Client: The target is a bacterial DUF1971 domain-containing protein: MTAPLPYRSTPVFDEETLPAALRASHSTKAGTWGLIRVIEGELKLTFPETGRTLLLAPGSPGQVNPGEIHFVTPLGPMRMQVDFHSLPPLPA

The starting design is a 65-residue minibinder: MSKSKRYWARYNYLHAAARILLRIRRRLRAAGESGRNRRKIKIISFILSQIEKYLQELMEKILQE

Predicted complex (target, then binder):
Amino acid sequence: MTAPLPYRSTPVFDEETLPAALRASHSTKAGTWGLIRVIEGELKLTFPETGRTLLLAPGSPGQVNPGEIHFVTPLGPMRMQVDFHSLPPLPA
Amino acid sequence: MSKSKRYWARYNYLHAAARILLRIRRRLRAAGESGRNRRKIKIISFILSQIEKYLQELMEKILQE
């Protein structure tokens, strides 16, 4: 089994360039998983439907399932990138 | 040709432009407050607000694709 490869990735964002659309509740399109990777610093991932939050940091990415409403909040200076996948990127 | 591919190309271009303008504004702010520097900062900030508006619209379309 090959390692999962994204079909697209965002530019690297920092706290100044992180789009407002990602800071507000949104979801991916049908059939698309998001993998949120932190390169530097810390980023909070929030799922408002359940109230669940995750602290993302280098080596601790966050997965978003298709249709799952979420948003991100920088916890200070940070650099991050989102990978879009057609299959689940992380093991169950 | 996919609309998603055109949205991403446009996004990446404007994102790069915004990064350059943010860097210029940062340098102007560090150079001190003159009337000329304040005018330049005001103009750059207006351009950035327009680019950021377009980037937000593009990201919303990208997320729907």

How does it sit on the target?

Consultant: It uses two helices. On helix 1, Trp8 rests against target Arg8, Thr10 and Phe84, while Tyr11 and His15 share target Pro11 and Phe13. Binder Arg26 forms a salt bridge with target Glu16. On helix 2, Met59 lies against target Pro19, Ala21 and Leu22, and Leu63 against target Leu22, His26 and Phe84. The binder's terminal Glu65 makes a backbone hydrogen bond to target Lys29. All structures and outcomes here are computed, so experiments might show something different.

Client: What does Y11F do in the first trial?

Consultant: It is predicted to be helpful, and the variant becomes the parent sequence, on which further edits are made. Phe11 keeps tyrosine's contacts with target Pro11 and Phe13 and adds target Pro19, which binder Met59 gives up. Removing the hydroxyl probably suits this nonpolar patch.

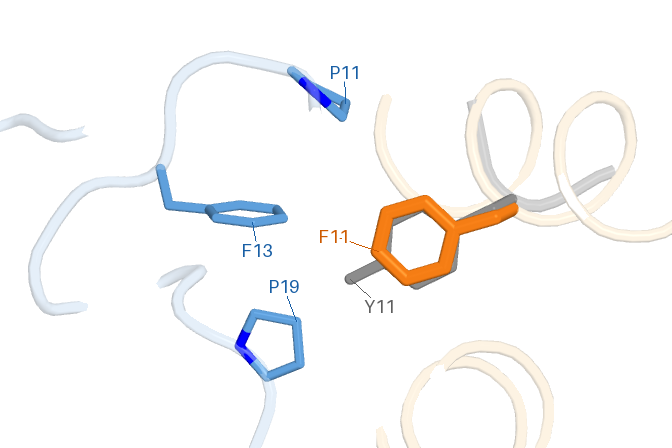
Y11F is shown with the old side chain in gray, the new one in orange, and target Pro11, Phe13 and Pro19 in blue. Only one of the repeated predictions is pictured each time, with dashes for its possible hydrogen bonds; the text counts only contacts that most of the models share.

Client: What about G35A, in helix 2?

Consultant: It is predicted to be neutral and is not kept. Neither residue has a lasting contact with the target. Alanine generally favors a helix more than glycine does, but that brings no evident gain here.

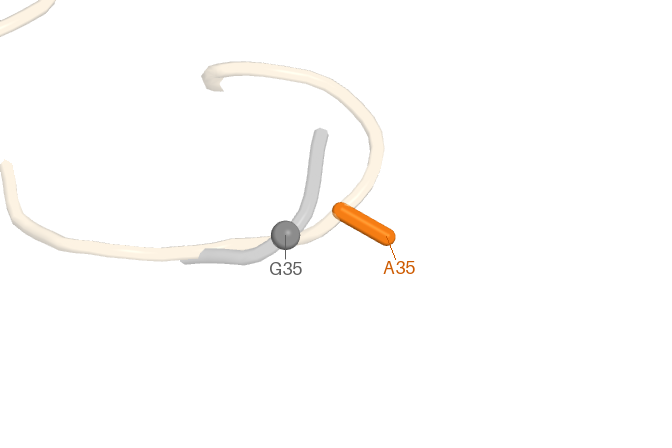
G35A is shown, with no target residue near enough to draw.

Client: How does W8K fare?

Consultant: It is predicted to be very harmful and is dropped. Tryptophan spans target Arg8, Thr10 and Phe84, whereas the lysine variant cannot be placed reliably. A thin, flexible chain probably cannot replace the broad ring, and its positive charge may be unwelcome beside target Arg8.

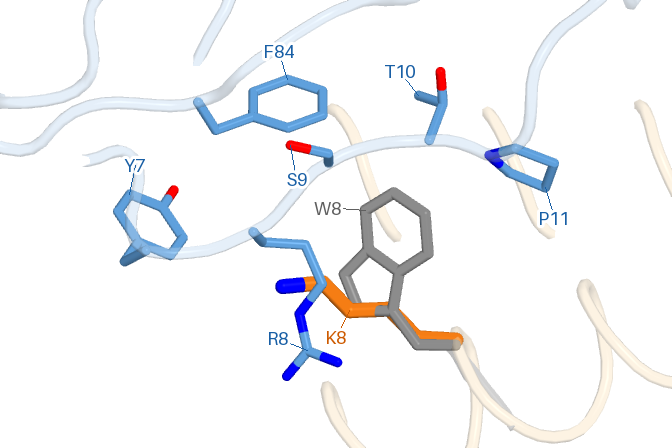
W8K, laid onto the earlier design's pose, is shown with target Tyr7, Arg8, Ser9, Thr10, Pro11 and Phe84.

Client: And K5D, near the start of helix 1?

Consultant: This edit is predicted to boost binding and joins the parent sequence. Lysine only grazes target Arg8, but aspartate forms a salt bridge with it. The likely benefit is that a pair of like charges becomes an attracting pair.

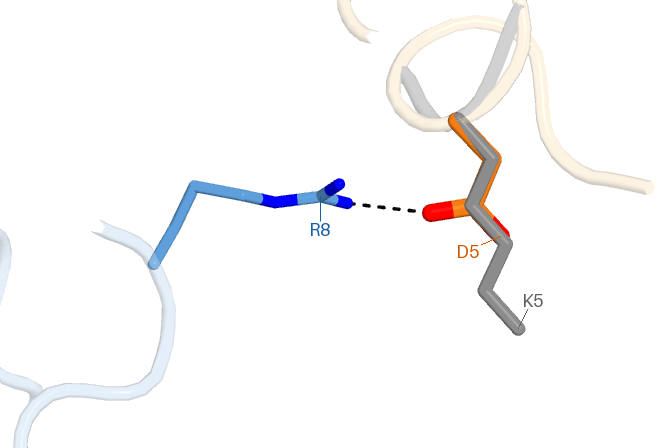
K5D is shown beside target Arg8.

Client: What happens with L63S, near the end of helix 2?

Consultant: The variant is expected to be a much weaker binder, so Leu63 stays. In the parent sequence, leucine nestles against the rings of target His26 and Phe84. With serine, the binder's placement becomes uncertain, plausibly because a small polar group cannot cover those rings.

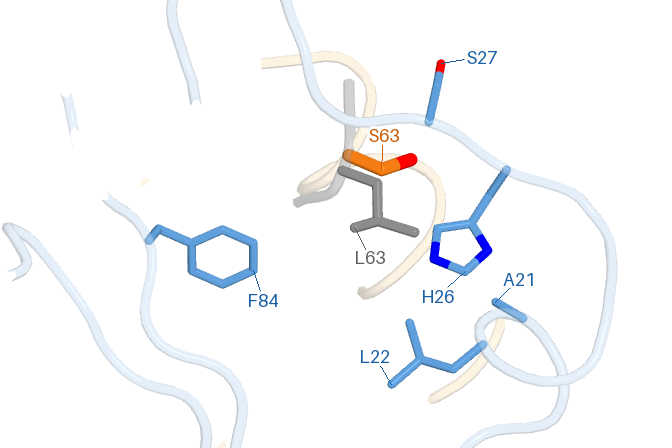
L63S is shown with target Ala21, Leu22, His26, Ser27 and Phe84.

Client: And M59G, one turn earlier?

Consultant: It is predicted to be strongly deleterious and is set aside. Methionine presses against target Ala21 and Leu22, while glycine hardly reaches Ala21. Binder Asn12 picks up target Pro11, but binder Trp8 and Gln56 lose target Ser9 and Ala21, respectively. Lost hydrophobic packing is the likely cause, and glycine may also loosen the helix.

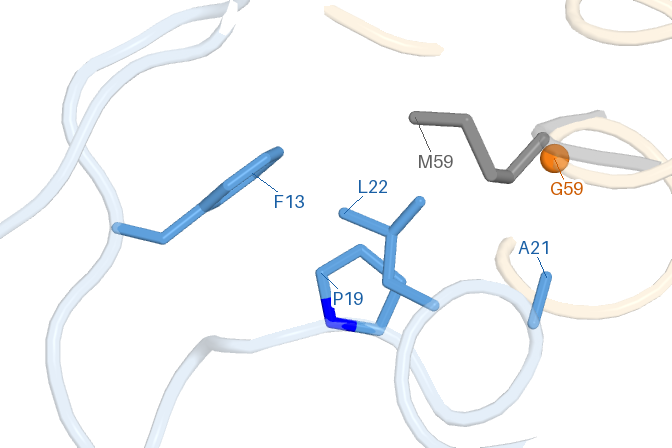
M59G is shown with target Phe13, Pro19, Ala21 and Leu22.

Client: What does Q56S do on that helix?

Consultant: It is predicted to be beneficial and is carried forward. Glutamine leans on target Ala20 and Ala21, whereas serine hydrogen-bonds to the backbone of Ala21. Its short reach seems well matched to that backbone. Binder Gln64 also gains a hydrogen bond to the backbone of target Ser27.

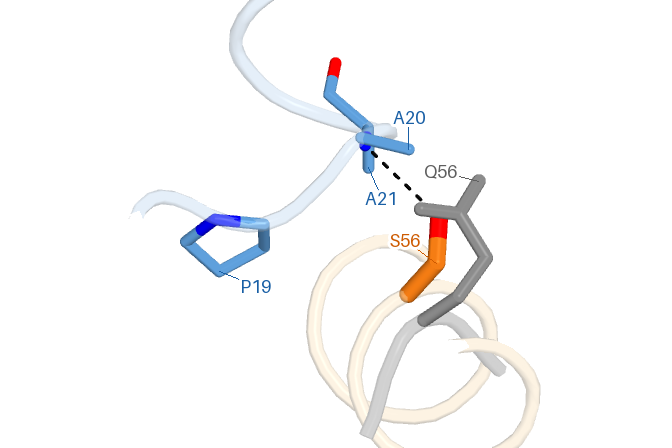
Q56S is shown with target Pro19, Ala20 and Ala21.

Client: Suppose F11Y and H15M come together.

Consultant: That variant is predicted to bind far more weakly, and neither edit is kept. Binder Phe11 and His15 both cover target Pro11 and Phe13, extending to target Pro19 and Thr17, respectively. After the edits, no dependable binding arrangement emerges. Tyrosine is already the less favored residue at position 11, so the effect of H15M alone is unknown.

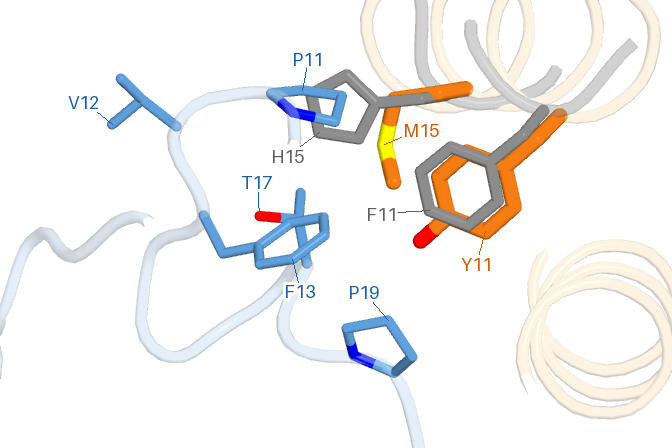
F11Y and H15M are shown with target Pro11, Val12, Phe13, Thr17 and Pro19.

Client: How does L63P compare with the parent sequence?

Consultant: It is predicted to diminish binding sharply and is discarded. Besides covering target His26 and Phe84, Leu63 now shares a backbone-to-backbone hydrogen bond with target Lys29. The proline variant has no trustworthy placement. Like serine, proline probably fails to reproduce leucine's packing, and it may distort the helix end.

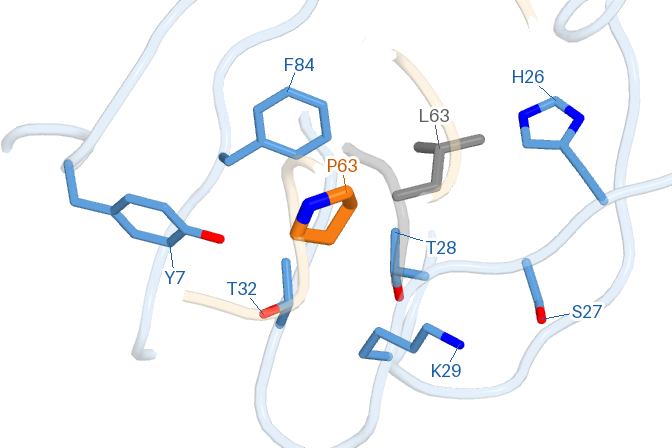
L63P is shown with nearby target residues, including His26, Lys29 and Phe84.

Client: What about its neighbor, with Q64F?

Consultant: That edit is predicted to be harmful, so Gln64 remains. The hydrogen bond to the backbone of target Ser27 disappears, and phenylalanine merely brushes target Lys29. A bulky hydrophobic ring may be a liability where it finds so little to rest against.

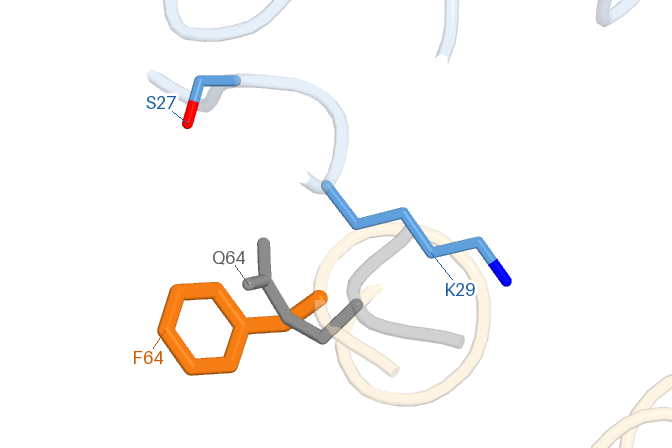
Q64F is shown with target Ser27 and Lys29.

Client: Does R19E, in helix 1, change anything?

Consultant: It is predicted to be harmless, with no gain to carry forward. Arginine skims target Thr17, and glutamate skims target Val12 and Thr17. Neither forms a salt bridge with the target, which may explain why reversing the charge matters so little.

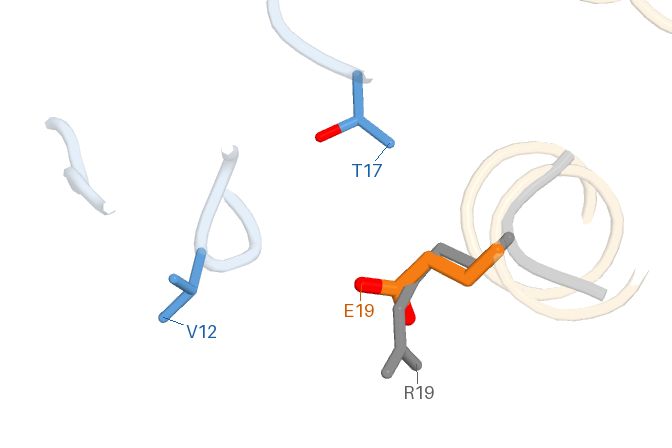
R19E is shown with target Val12 and Thr17.

Client: What comes of pairing S4D with L63F?

Consultant: The pair is predicted to be highly deleterious, and the parent sequence stands. Binder Ser4 scarcely meets target Arg8, while Asp4 forms salt bridges with target Arg8 and Lys29. Phe63 retains target His26 and Phe84 and adds target Leu22, but loses leucine's backbone bond with Lys29.

Elsewhere, binder Glu52 gains contacts with target Pro19 and Ala20, and the backbone of binder Ile62 bonds to target Lys29. Binder Trp8 and Gln64 lose target Ser9 and Ser27, respectively. These contacts do not readily explain so large a drop. The bigger ring might shift the binder, but neither edit is tested alone.

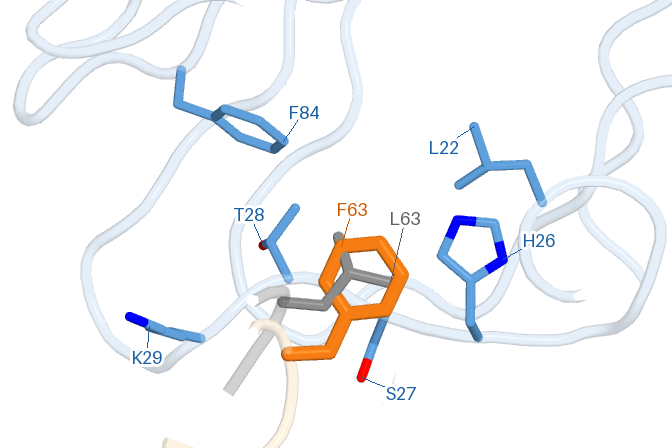
L63F is shown with target Leu22, His26, Ser27, Thr28, Lys29 and Phe84.

Client: And D5Q together with W8K?

Consultant: This variant is expected to be a far weaker binder and is not retained. The edits remove the charge that pairs with target Arg8 and the ring that covers target Arg8, Ser9, Thr10 and Phe84. Where the binder then sits is unclear. W8K is already predicted to be very harmful alone, so this trial says little about D5Q.

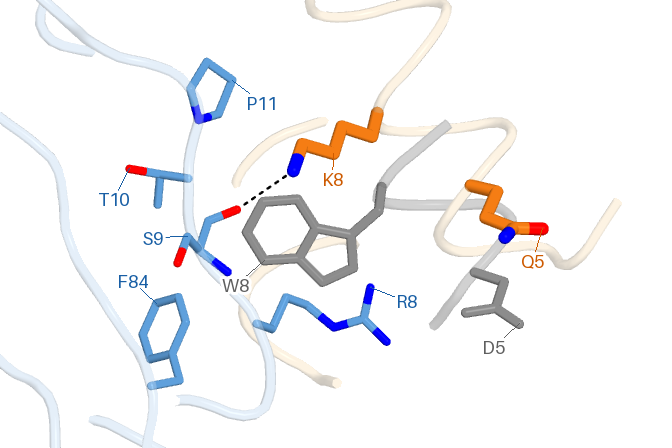
W8K and D5Q are shown with target Arg8, Ser9, Thr10, Pro11 and Phe84.

Client: How does Q64N turn out?

Consultant: It is predicted to be neutral, leaving the parent sequence unchanged. The shorter asparagine loses the bond to target Ser27 and finds no steady partner, while binder Glu60 gains contact with target Ala21. That hydrogen bond therefore looks dispensable, which suggests that the trouble with Q64F lies in the ring itself.

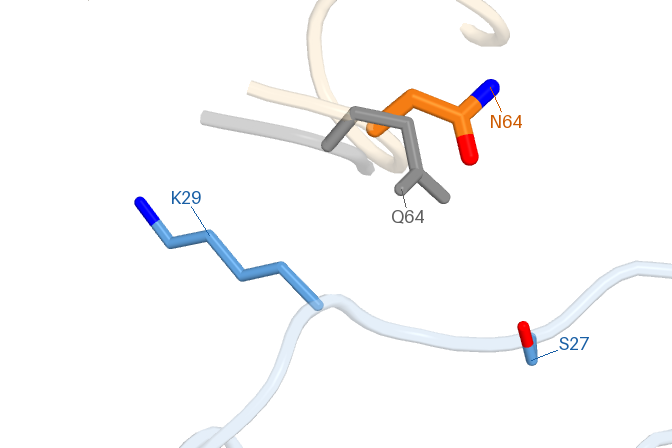
Q64N is shown with target Ser27 and Lys29.

Client: What about R26K with E65Q?

Consultant: Together they are predicted to be harmless, though neither is adopted. Binder Lys26 preserves arginine's salt bridge with target Glu16. Gln65 preserves the hydrogen bond to target Lys29, presumably because it uses the binder's backbone. Binder Gln64 loses its bond to target Ser27, again without evident cost.

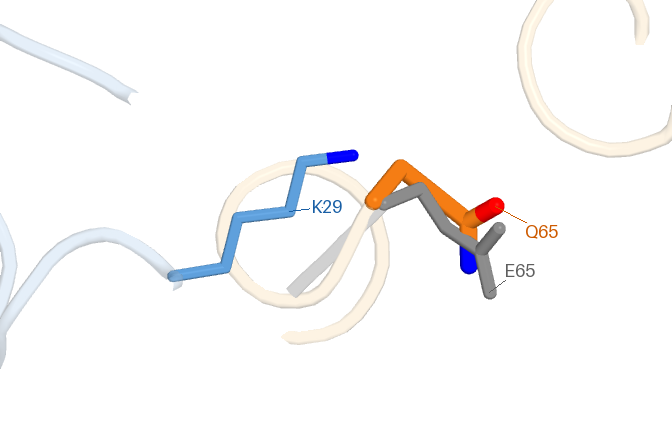
E65Q is shown beside target Lys29.

Client: What do E52F and Y54E do, both in helix 2?

Consultant: The variant is predicted to bind more tightly, and both edits enter the parent sequence. Glu52 lightly touches target Glu16, and Phe52 lightly touches target Glu16 and Thr17. Position 54 has no steady target contact either way. Binder His15 gains a hydrogen bond to the backbone of target Val12. Removing a negative charge near Glu16 may help, but the direct contacts explain little, and the credit cannot be divided between the edits.

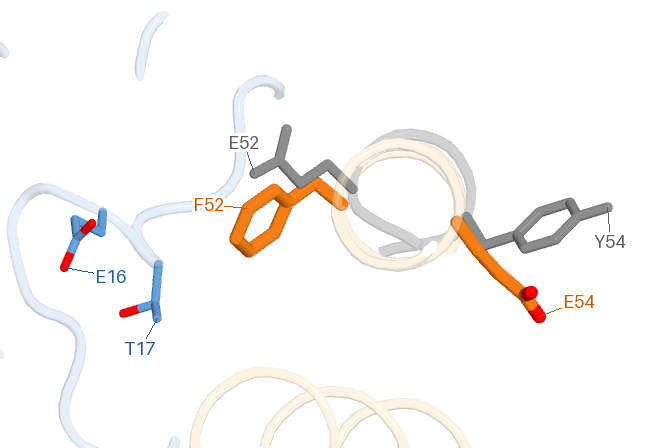
E52F and Y54E are shown with target Glu16 and Thr17.

Client: And F11Y combined with F52E?

Consultant: The combination is predicted to diminish binding greatly, so both phenylalanines stay. Tyr11 holds target Pro11 and Phe13 but loses Pro19, and Glu52 lacks phenylalanine's faint contacts with target Glu16 and Thr17. Binder His15 gains target Thr17, while binder Trp8 loses target Ser9. This fits the earlier preference for Phe11, without isolating position 52.

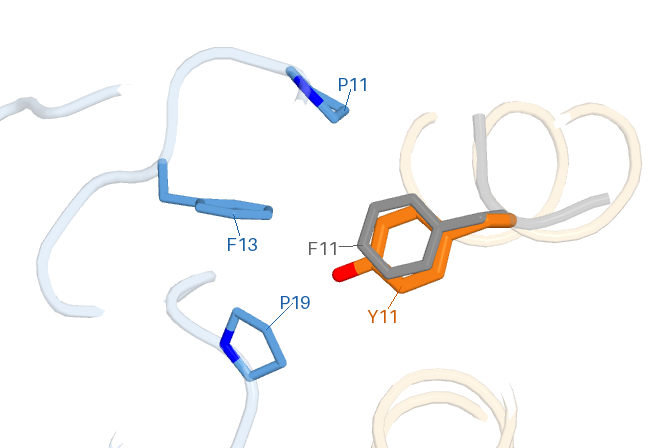
F11Y is shown with target Pro11, Phe13 and Pro19.

Client: What is the outcome for S56M?

Consultant: It is predicted to be deleterious, and Ser56 is retained. Methionine trades the hydrogen bond to the backbone of target Ala21 for packing against Ala20 and Ala21, much like the original glutamine. Binder Trp8 also loses target Ser9, and binder His15 loses its bond to target Val12. Both longer residues fare worse than serine, suggesting that a short hydrogen-bonding group fits better here.

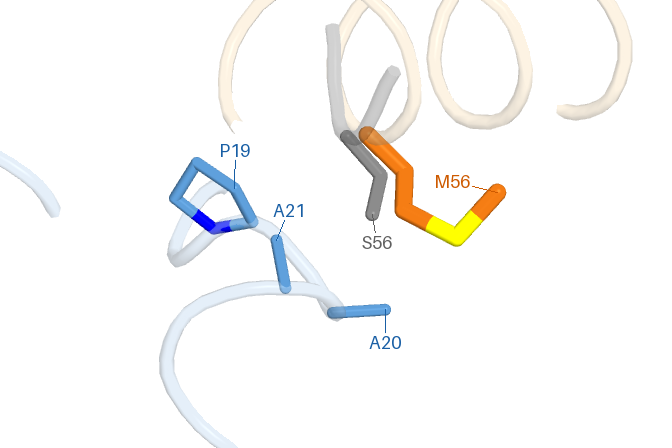
S56M is shown with target Pro19, Ala20 and Ala21.

Client: Which design comes out best overall?

Consultant: The one carrying K5D, Y11F, E52F, Y54E and Q56S: MSKSDRYWARFNYLHAAARILLRIRRRLRAAGESGRNRRKIKIISFILSQIFKELSELMEKILQE

It is expected to be a much stronger binder than the starting design, and its interface is modelled with confidence.

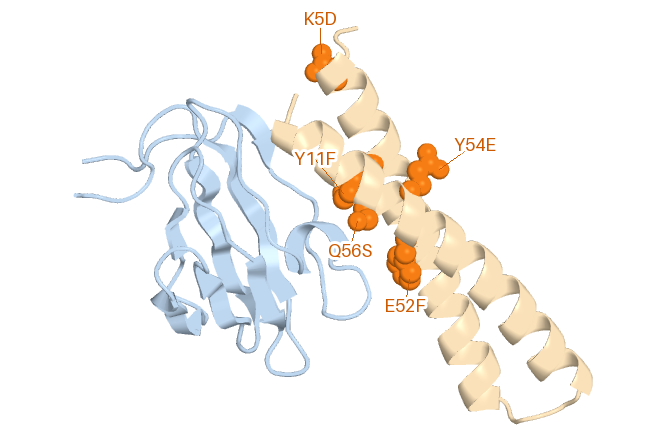
The whole final complex is shown with the target in pale blue, the binder in pale orange and the side chains that differ from the start as orange spheres.

Client: So what does this target want from a binder?

Consultant: The predictions favor hydrophobic packing from both helices. On helix 1, that means the broad ring of Trp8 over target Arg8 through Thr10 and Phe84, and the hydroxyl-free ring of Phe11 against target Pro11, Phe13 and Pro19. On helix 2, it means Met59 against target Pro19, Ala21 and Leu22, and Leu63 against target His26 and Phe84.

Around that core, they favor an acidic residue at binder position 5 for target Arg8, and a small hydrogen-bonding one at 56 for the backbone of target Ala21. Target Glu16 is met by binder Leu22, Arg25 and Arg26, and lysine appears acceptable at 26. Binder His15 and the pair Phe52 and Glu54 are worth keeping, though their support comes only from combined edits. The edits at binder positions 19, 35 and 65 make little difference.

The predictions argue against lysine at binder position 8, tyrosine at 11, long side chains at 56, glycine at 59, serine or proline at 63, phenylalanine at 64, and S4D combined with L63F.